Mutations in a minibinder against a Nocardia barstar family protein

The target is a barstar family protein from Nocardia: MASIESTSAFTADRPWIHFRGSRDIETLAAIGPNLSGLRVFSLDGAEMVDVDSVFEQYYREFEFPTYFGGNWPAFEECLTTLENLPARGYLTLIHNAERVLAQDRRDLSTFLRVLGDAGRYWSNALGLGREWGDGPVPFNTIFLSQNYTAAELSLLMELQ

The starting minibinder is: MQHFIDDRAELESLLRFLPELARALDLYIEHVVRPFRDADGNLMYDVTVTAEPWEEAQRRAAQ

Here is the predicted structure of the unmutated complex.
Amino acid sequence: MASIESTSAFTADRPWIHFRGSRDIETLAAIGPNLSGLRVFSLDGAEMVDVDSVFEQYYREFEFPTYFGGNWPAFEECLTTLENLPARGYLTLIHNAERVLAQDRRDLSTFLRVLGDAGRYWSNALGLGREWGDGPVPFNTIFLSQNYTAAELSLLMELQ
Amino acid sequence: MQHFIDDRAELESLLRFLPELARALDLYIEHVVRPFRDADGNLMYDVTVTAEPWEEAQRRAAQ
Repeated sequence: MASIESTSAFTADRPWIHFRGSRDIETLAAIGPNLSGLRVFSLDGAEMVDVDSVFEQYYREFEFPTYFGGNWPAFEECLTTLENLPARGYLTLIHNAERVLAQDRRDLSTFLRVLGDAGRYWSNALGLGREWGDGPVPFNTIFLSQNYTAAELSLLMELQ
Repeated sequence: MQHFIDDRAELESLLRFLPELARALDLYIEHVVRPFRDADGNLMYDVTVTAEPWEEAQRRAAQ
């Protein structure tokens, strides 16, 4: 068994969604905007409380094209293209994760599914070239909270 | 859902958290805690949590 689940957040291997609690905040705070060729995004769950604000934060940070339609299928398409941000891989840190979609709780499962599906897509994206290289591309999201343990955050977000 | 926990205080926090989560989401939640020792002799807790809507749990109990 691969018992280094914390390092899977830096590879293309499943899982692609990770939960970290207050014990891990200090370690993750040391991650800068680039980590060995990975492009690192830092998002704030307190600014992602409804679907529109999730789309706005990703639109801005991931440089989605101006024709982005503001719906989940368009969101998924943009996450699996990233033509303006080629990189060896991607890592997204979402702080205050318990606030994500707090005003649109029914969309939380869709958000998590799309992020996981994007991770699976990039793990099969062989031979893209450019900064992506010839092999699979890591695409991972870490949800963080100062108020919950990793297990508590996982249950809070995945049972909605 | 399975969680490996290496800290007793976090286990106790989780066990206090589960009833609150069940109320908030209108779920029936059950859990099983299985203590074990890892290869280095450290005490660990394998916690399995299952959840279902209260309506389904009530229907199951009524059969």

All structures and shifts in binding described here come from computation, not from experiment.

Candidate 1 makes the mutations H3Y/F17K in the starting design, which serves as the reference. Computed binding goes down. In the reference, H3 on the binder's first strand rests against target A151 and L155, and F17 on its first helix lies against target Y148 and E152. The candidate cannot be placed reliably on the target, and the two mutations' effects cannot be separated.

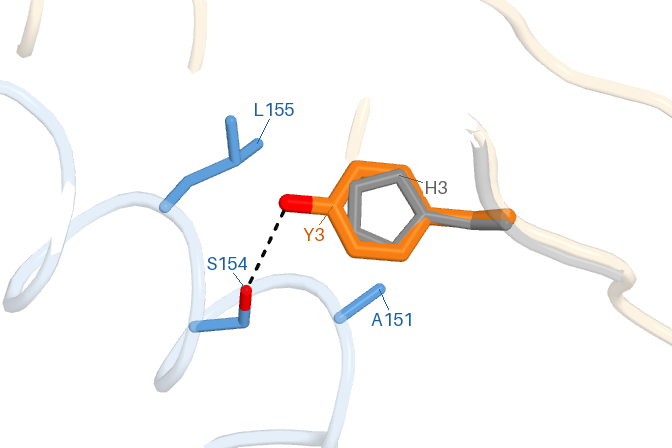
H3Y, with the old side chain in gray, the new one in orange and target A151, S154 and L155 in blue. Throughout, dashed lines are the polar contacts of just the one model drawn; the discussion ignores those that don't recur across predictions.

Candidate 2, F17W, is predicted to bind much more weakly. No dependable bound structure emerges. Tryptophan is still aromatic, so its larger ring may simply not fit where phenylalanine meets target Y148 and E152.

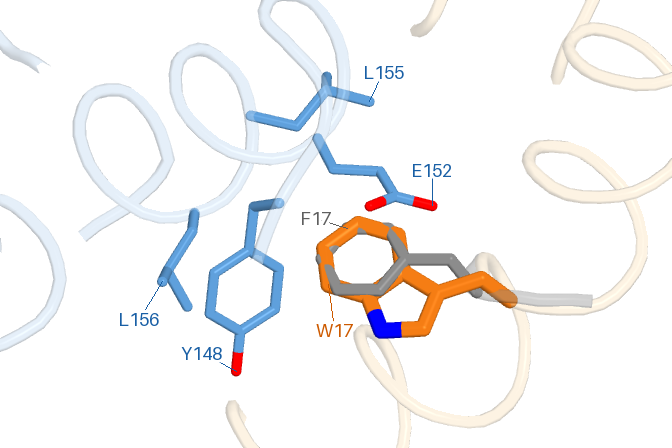
F17W beside target Y148, E152, L155 and L156.

Candidate 3 is F17V, and computed binding falls. Its placement is also uncertain. Valine is hydrophobic but short and branched, and probably cannot cover the target surface that the phenyl ring reaches.

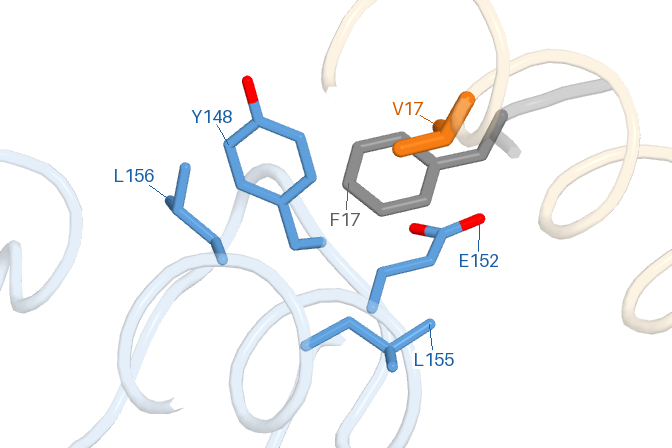
F17V with target Y148, E152, L155 and L156.

With L21H, candidate 4 shows a large drop in computed binding. L21, on the binder's first helix, touches target L155 and L156. The histidine's contacts cannot be read with confidence, but a polar ring is plausibly a poor partner for these leucines.

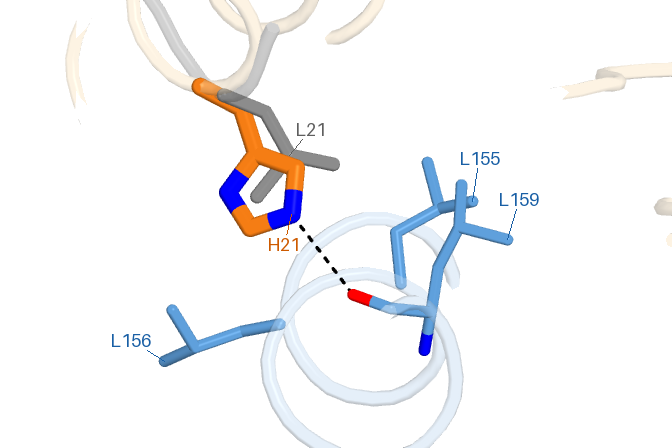
L21H near target L155, L156 and L159.

Candidate 5 carries S13H/F17R and is predicted to bind far more weakly. It replaces both the serine that hydrogen-bonds to target E152 and the ring one helical turn away. The model settles on no clear arrangement, and either mutation could be responsible.

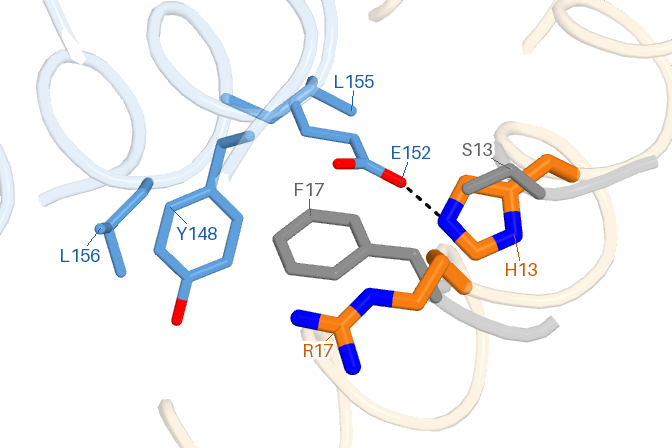
S13H/F17R with target Y148, E152, L155 and L156.

In candidate 6, E10K/L25A, computed binding goes down sharply. On the reference's first helix, E10 forms a salt bridge with target R23 and touches T149, while L25 meets target L159. Lysine could repel the arginine and alanine could give up hydrophobic contact, but there is no reliable complex in which to check either idea.

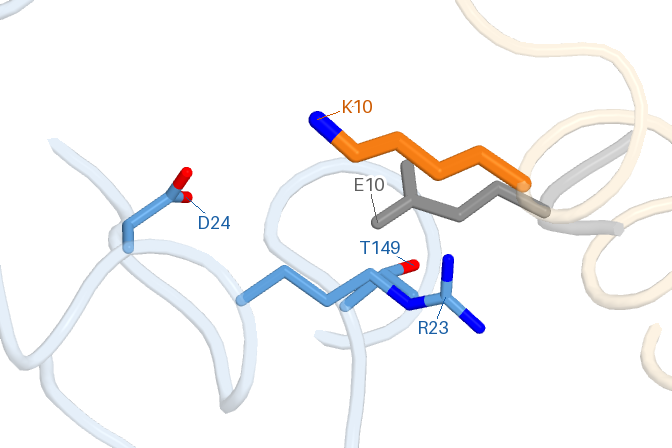
E10K near target R23, D24 and T149.

Candidate 7, V33I, is predicted to bind more tightly and replaces the starting design as the reference. Neither valine nor isoleucine at this position on the binder's second strand keeps contact with the target, so the contacts do not explain the gain.

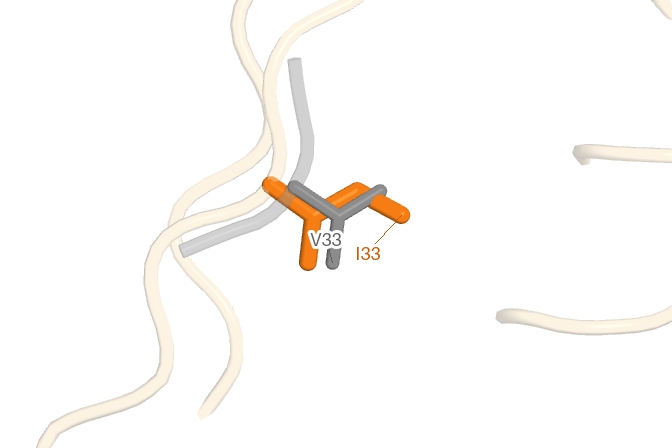
V33I, with no target residue near enough to draw.

Candidate 8 adds F17I/L27F, and computed binding falls steeply. It removes the ring next to target Y148 and E152 and enlarges a second-strand residue that touches target L159. The new contacts are unresolved, as is each mutation's share of the loss.

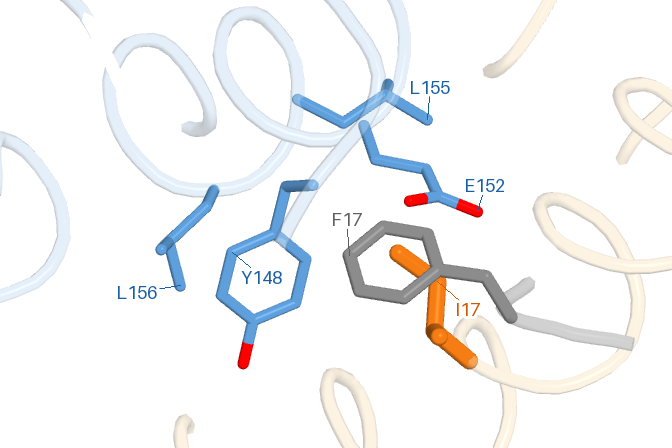
F17I alongside target Y148, E152, L155 and L156.

Candidate 9 is L21W, for which much weaker binding is predicted. Tryptophan touches target L155 and L159, where leucine touched L155 and L156. Binder F17 picks up target L155 and L156, but binder L25, L27 and A51 all lose target L159. The bulky ring appears to take over L159 at its neighbors' expense.

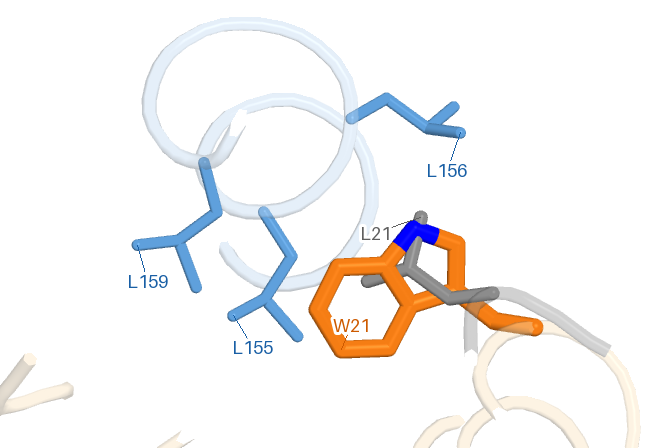
L21W with target L155, L156 and L159.

With L25R in candidate 10, computed binding goes up, and the mutation is carried forward. Leucine lay against target L159, whereas arginine hydrogen-bonds to the backbone of target L156 and L159 and rests against target R105 despite their shared charge. Binder F17 also gains target L155 and L156, while binder L21 loses L156. Arginine suits the exposed carbonyls at the end of a helix, which may outweigh the repulsion here.

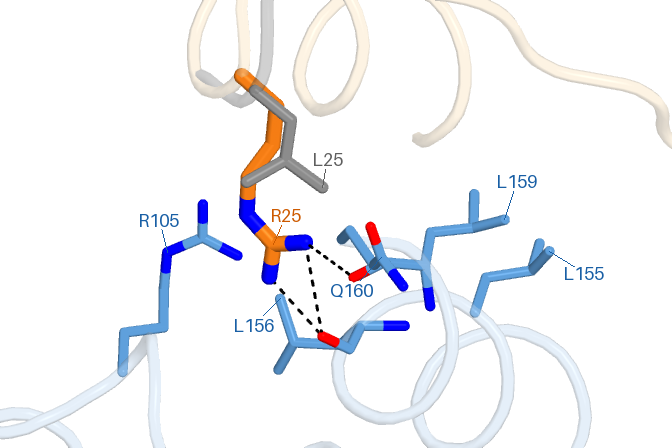
L25R among target R105, L156, L159 and Q160.

Candidate 11, R25W, lowers computed binding. Tryptophan lies against target R105 and L156 but makes none of arginine's backbone hydrogen bonds. Since it fares worse even with the like charge gone, those bonds probably matter more than bulk.

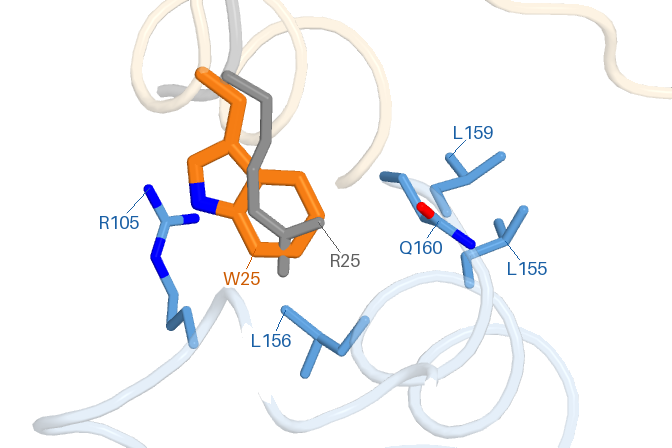
R25W among target R105, L156, L159 and Q160.

Candidate 12 introduces D6L/R34E and is predicted to bind more tightly, becoming the reference. On the binder's first strand, D6 had a salt bridge to target R23, while L6 only grazes target A151. Position 34 on the second strand has no lasting target contact in either form. The binder shifts on the target: its M1 leaves target S154, L155 and E158, its Q2 gains a hydrogen bond to S154 and contact with L155, and its F4 reaches A151. This reseating may account for the gain, though neither mutation can be credited alone.

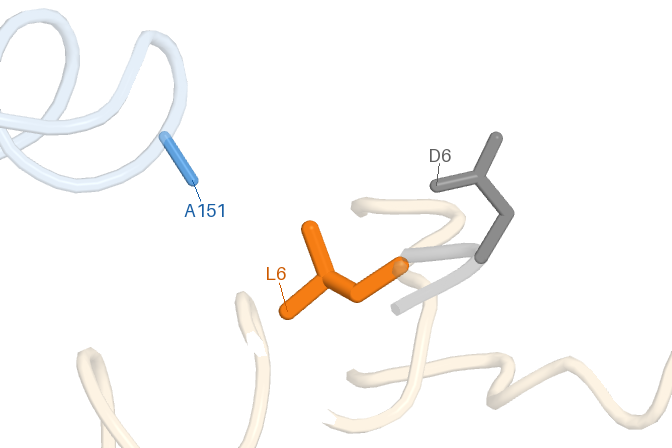
D6L near target A151, with the old binder overlaid on the new pose.

Candidate 13, D40N, leaves computed binding about level and is not kept. This binder loop residue does not engage the target consistently, with or without its charge.

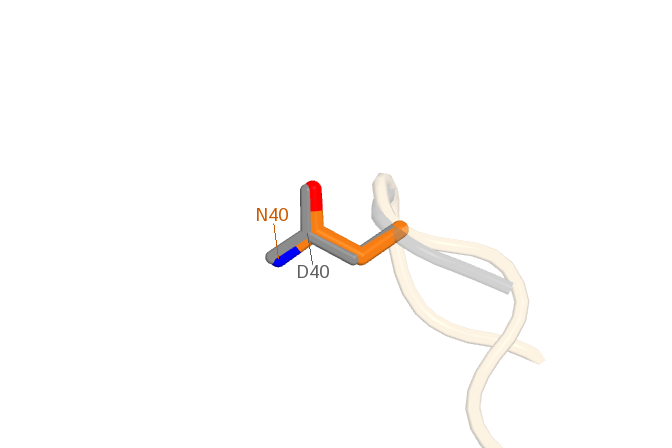
D40N, with no target residue close enough to show.

Candidate 14 makes F17I alone, and computed binding goes down a long way. In the reference, phenylalanine spans target Y148, E152, L155 and L156. Isoleucine retains only E152, and a new contact between binder L14 and target L155 does not make up for it. Taken with the valine and tryptophan results, this suggests that the site favors the size and flat shape of a phenyl ring.

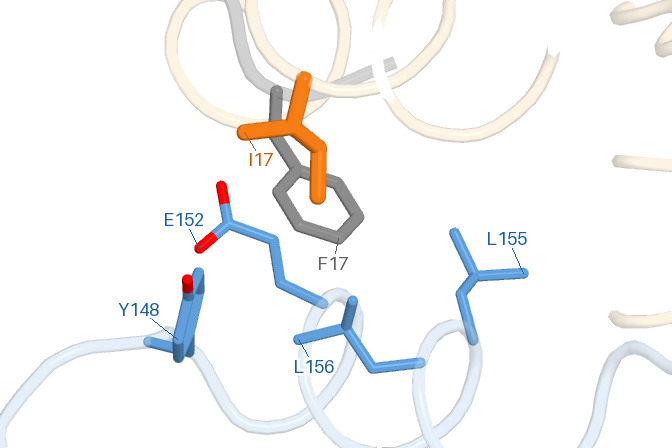
F17I facing target Y148, E152, L155 and L156.

For candidate 15, Q2I, predicted binding is essentially unchanged, and the reference stands. Glutamine on the first strand hydrogen-bonds to target S154 and touches L155. Isoleucine gives up the bond but touches target L155 and L159, apparently an even trade of polar for hydrophobic contact.

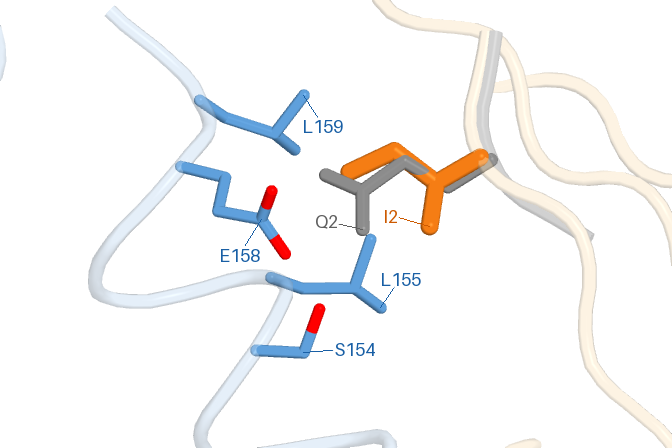
Q2I with target S154, L155, E158 and L159.

Candidate 16, R37F/T48I, is predicted to bind about as well as the reference and is set aside. These positions on the binder's second and third strands make no persistent target contact before or after.

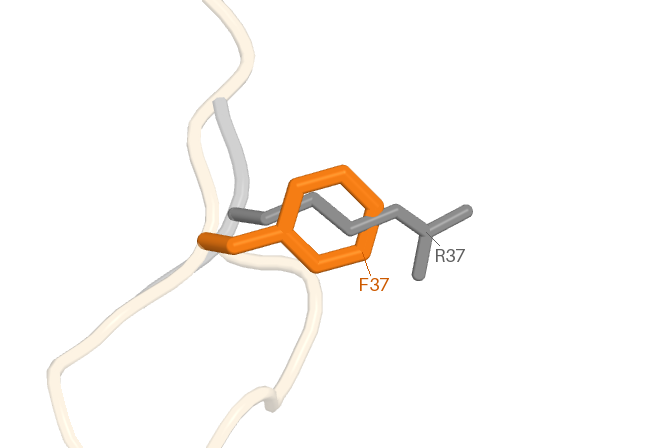
R37F, with no target residue within drawing range.

Candidate 17 is F4A, and computed binding goes down. The phenylalanine on the first strand covers target A151 and L155, while alanine just brushes A151. Binder Q2 gains contact with target E158, but that seems too little to replace the ring's hydrophobic surface.

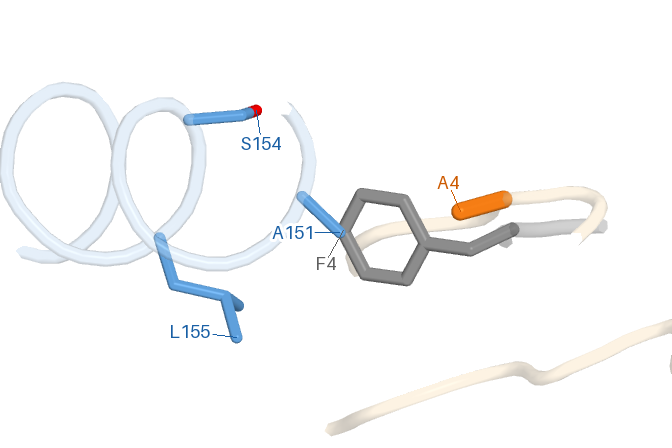
F4A next to target A151, S154 and L155.

The best design overall is candidate 12, which carries D6L/L25R/V33I/R34E. Its interface is modelled with confidence, and it is predicted to bind far more tightly than the start.

Its sequence is: MQHFILDRAELESLLRFLPELARARDLYIEHVIEPFRDADGNLMYDVTVTAEPWEEAQRRAAQ

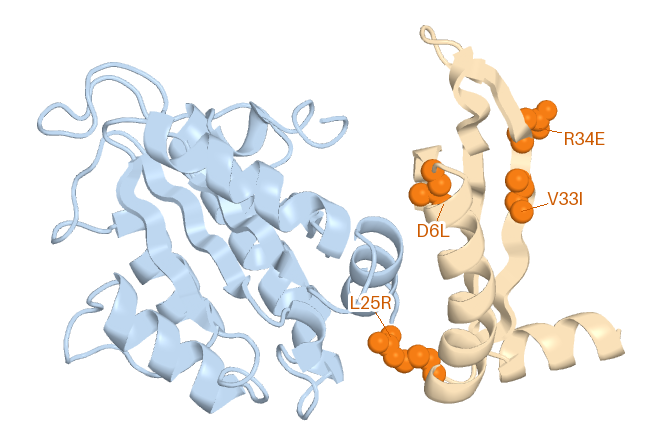
The whole final complex, with the target in pale blue, the binder in pale orange and side chains that differ from the start as orange spheres.

The predictions favor a binder that lays hydrophobic side chains along the target's C-terminal helix and its flanking residues. Phenylalanine at binder position 17 is central, covering target Y148, E152, L155 and L156. A large hydrophobic side chain at binder position 4 covers target A151 and L155, while binder V49 and A51 meet target L155 and L159, respectively. Leucine is preferred to histidine or tryptophan at binder position 21, although it is not among the final design's steady contacts.

Around this patch, the favored design makes polar contacts. Binder R25 hydrogen-bonds to the target backbone at L156, binder S13 and the backbone of L14 bond to target E152, and the acidic binder residues D7 and E10 pair with target R23. Binder position 2 accepts either glutamine or isoleucine. V33I and the pair D6L/R34E are also favored, though the new side chains make little or no direct contact. The predictions argue against smaller or bulkier replacements for binder F17, trimming F4 to alanine, and exchanging R25 for tryptophan. Positive charges at binder positions 10 and 17 also look unfavorable, but they appear only alongside other mutations.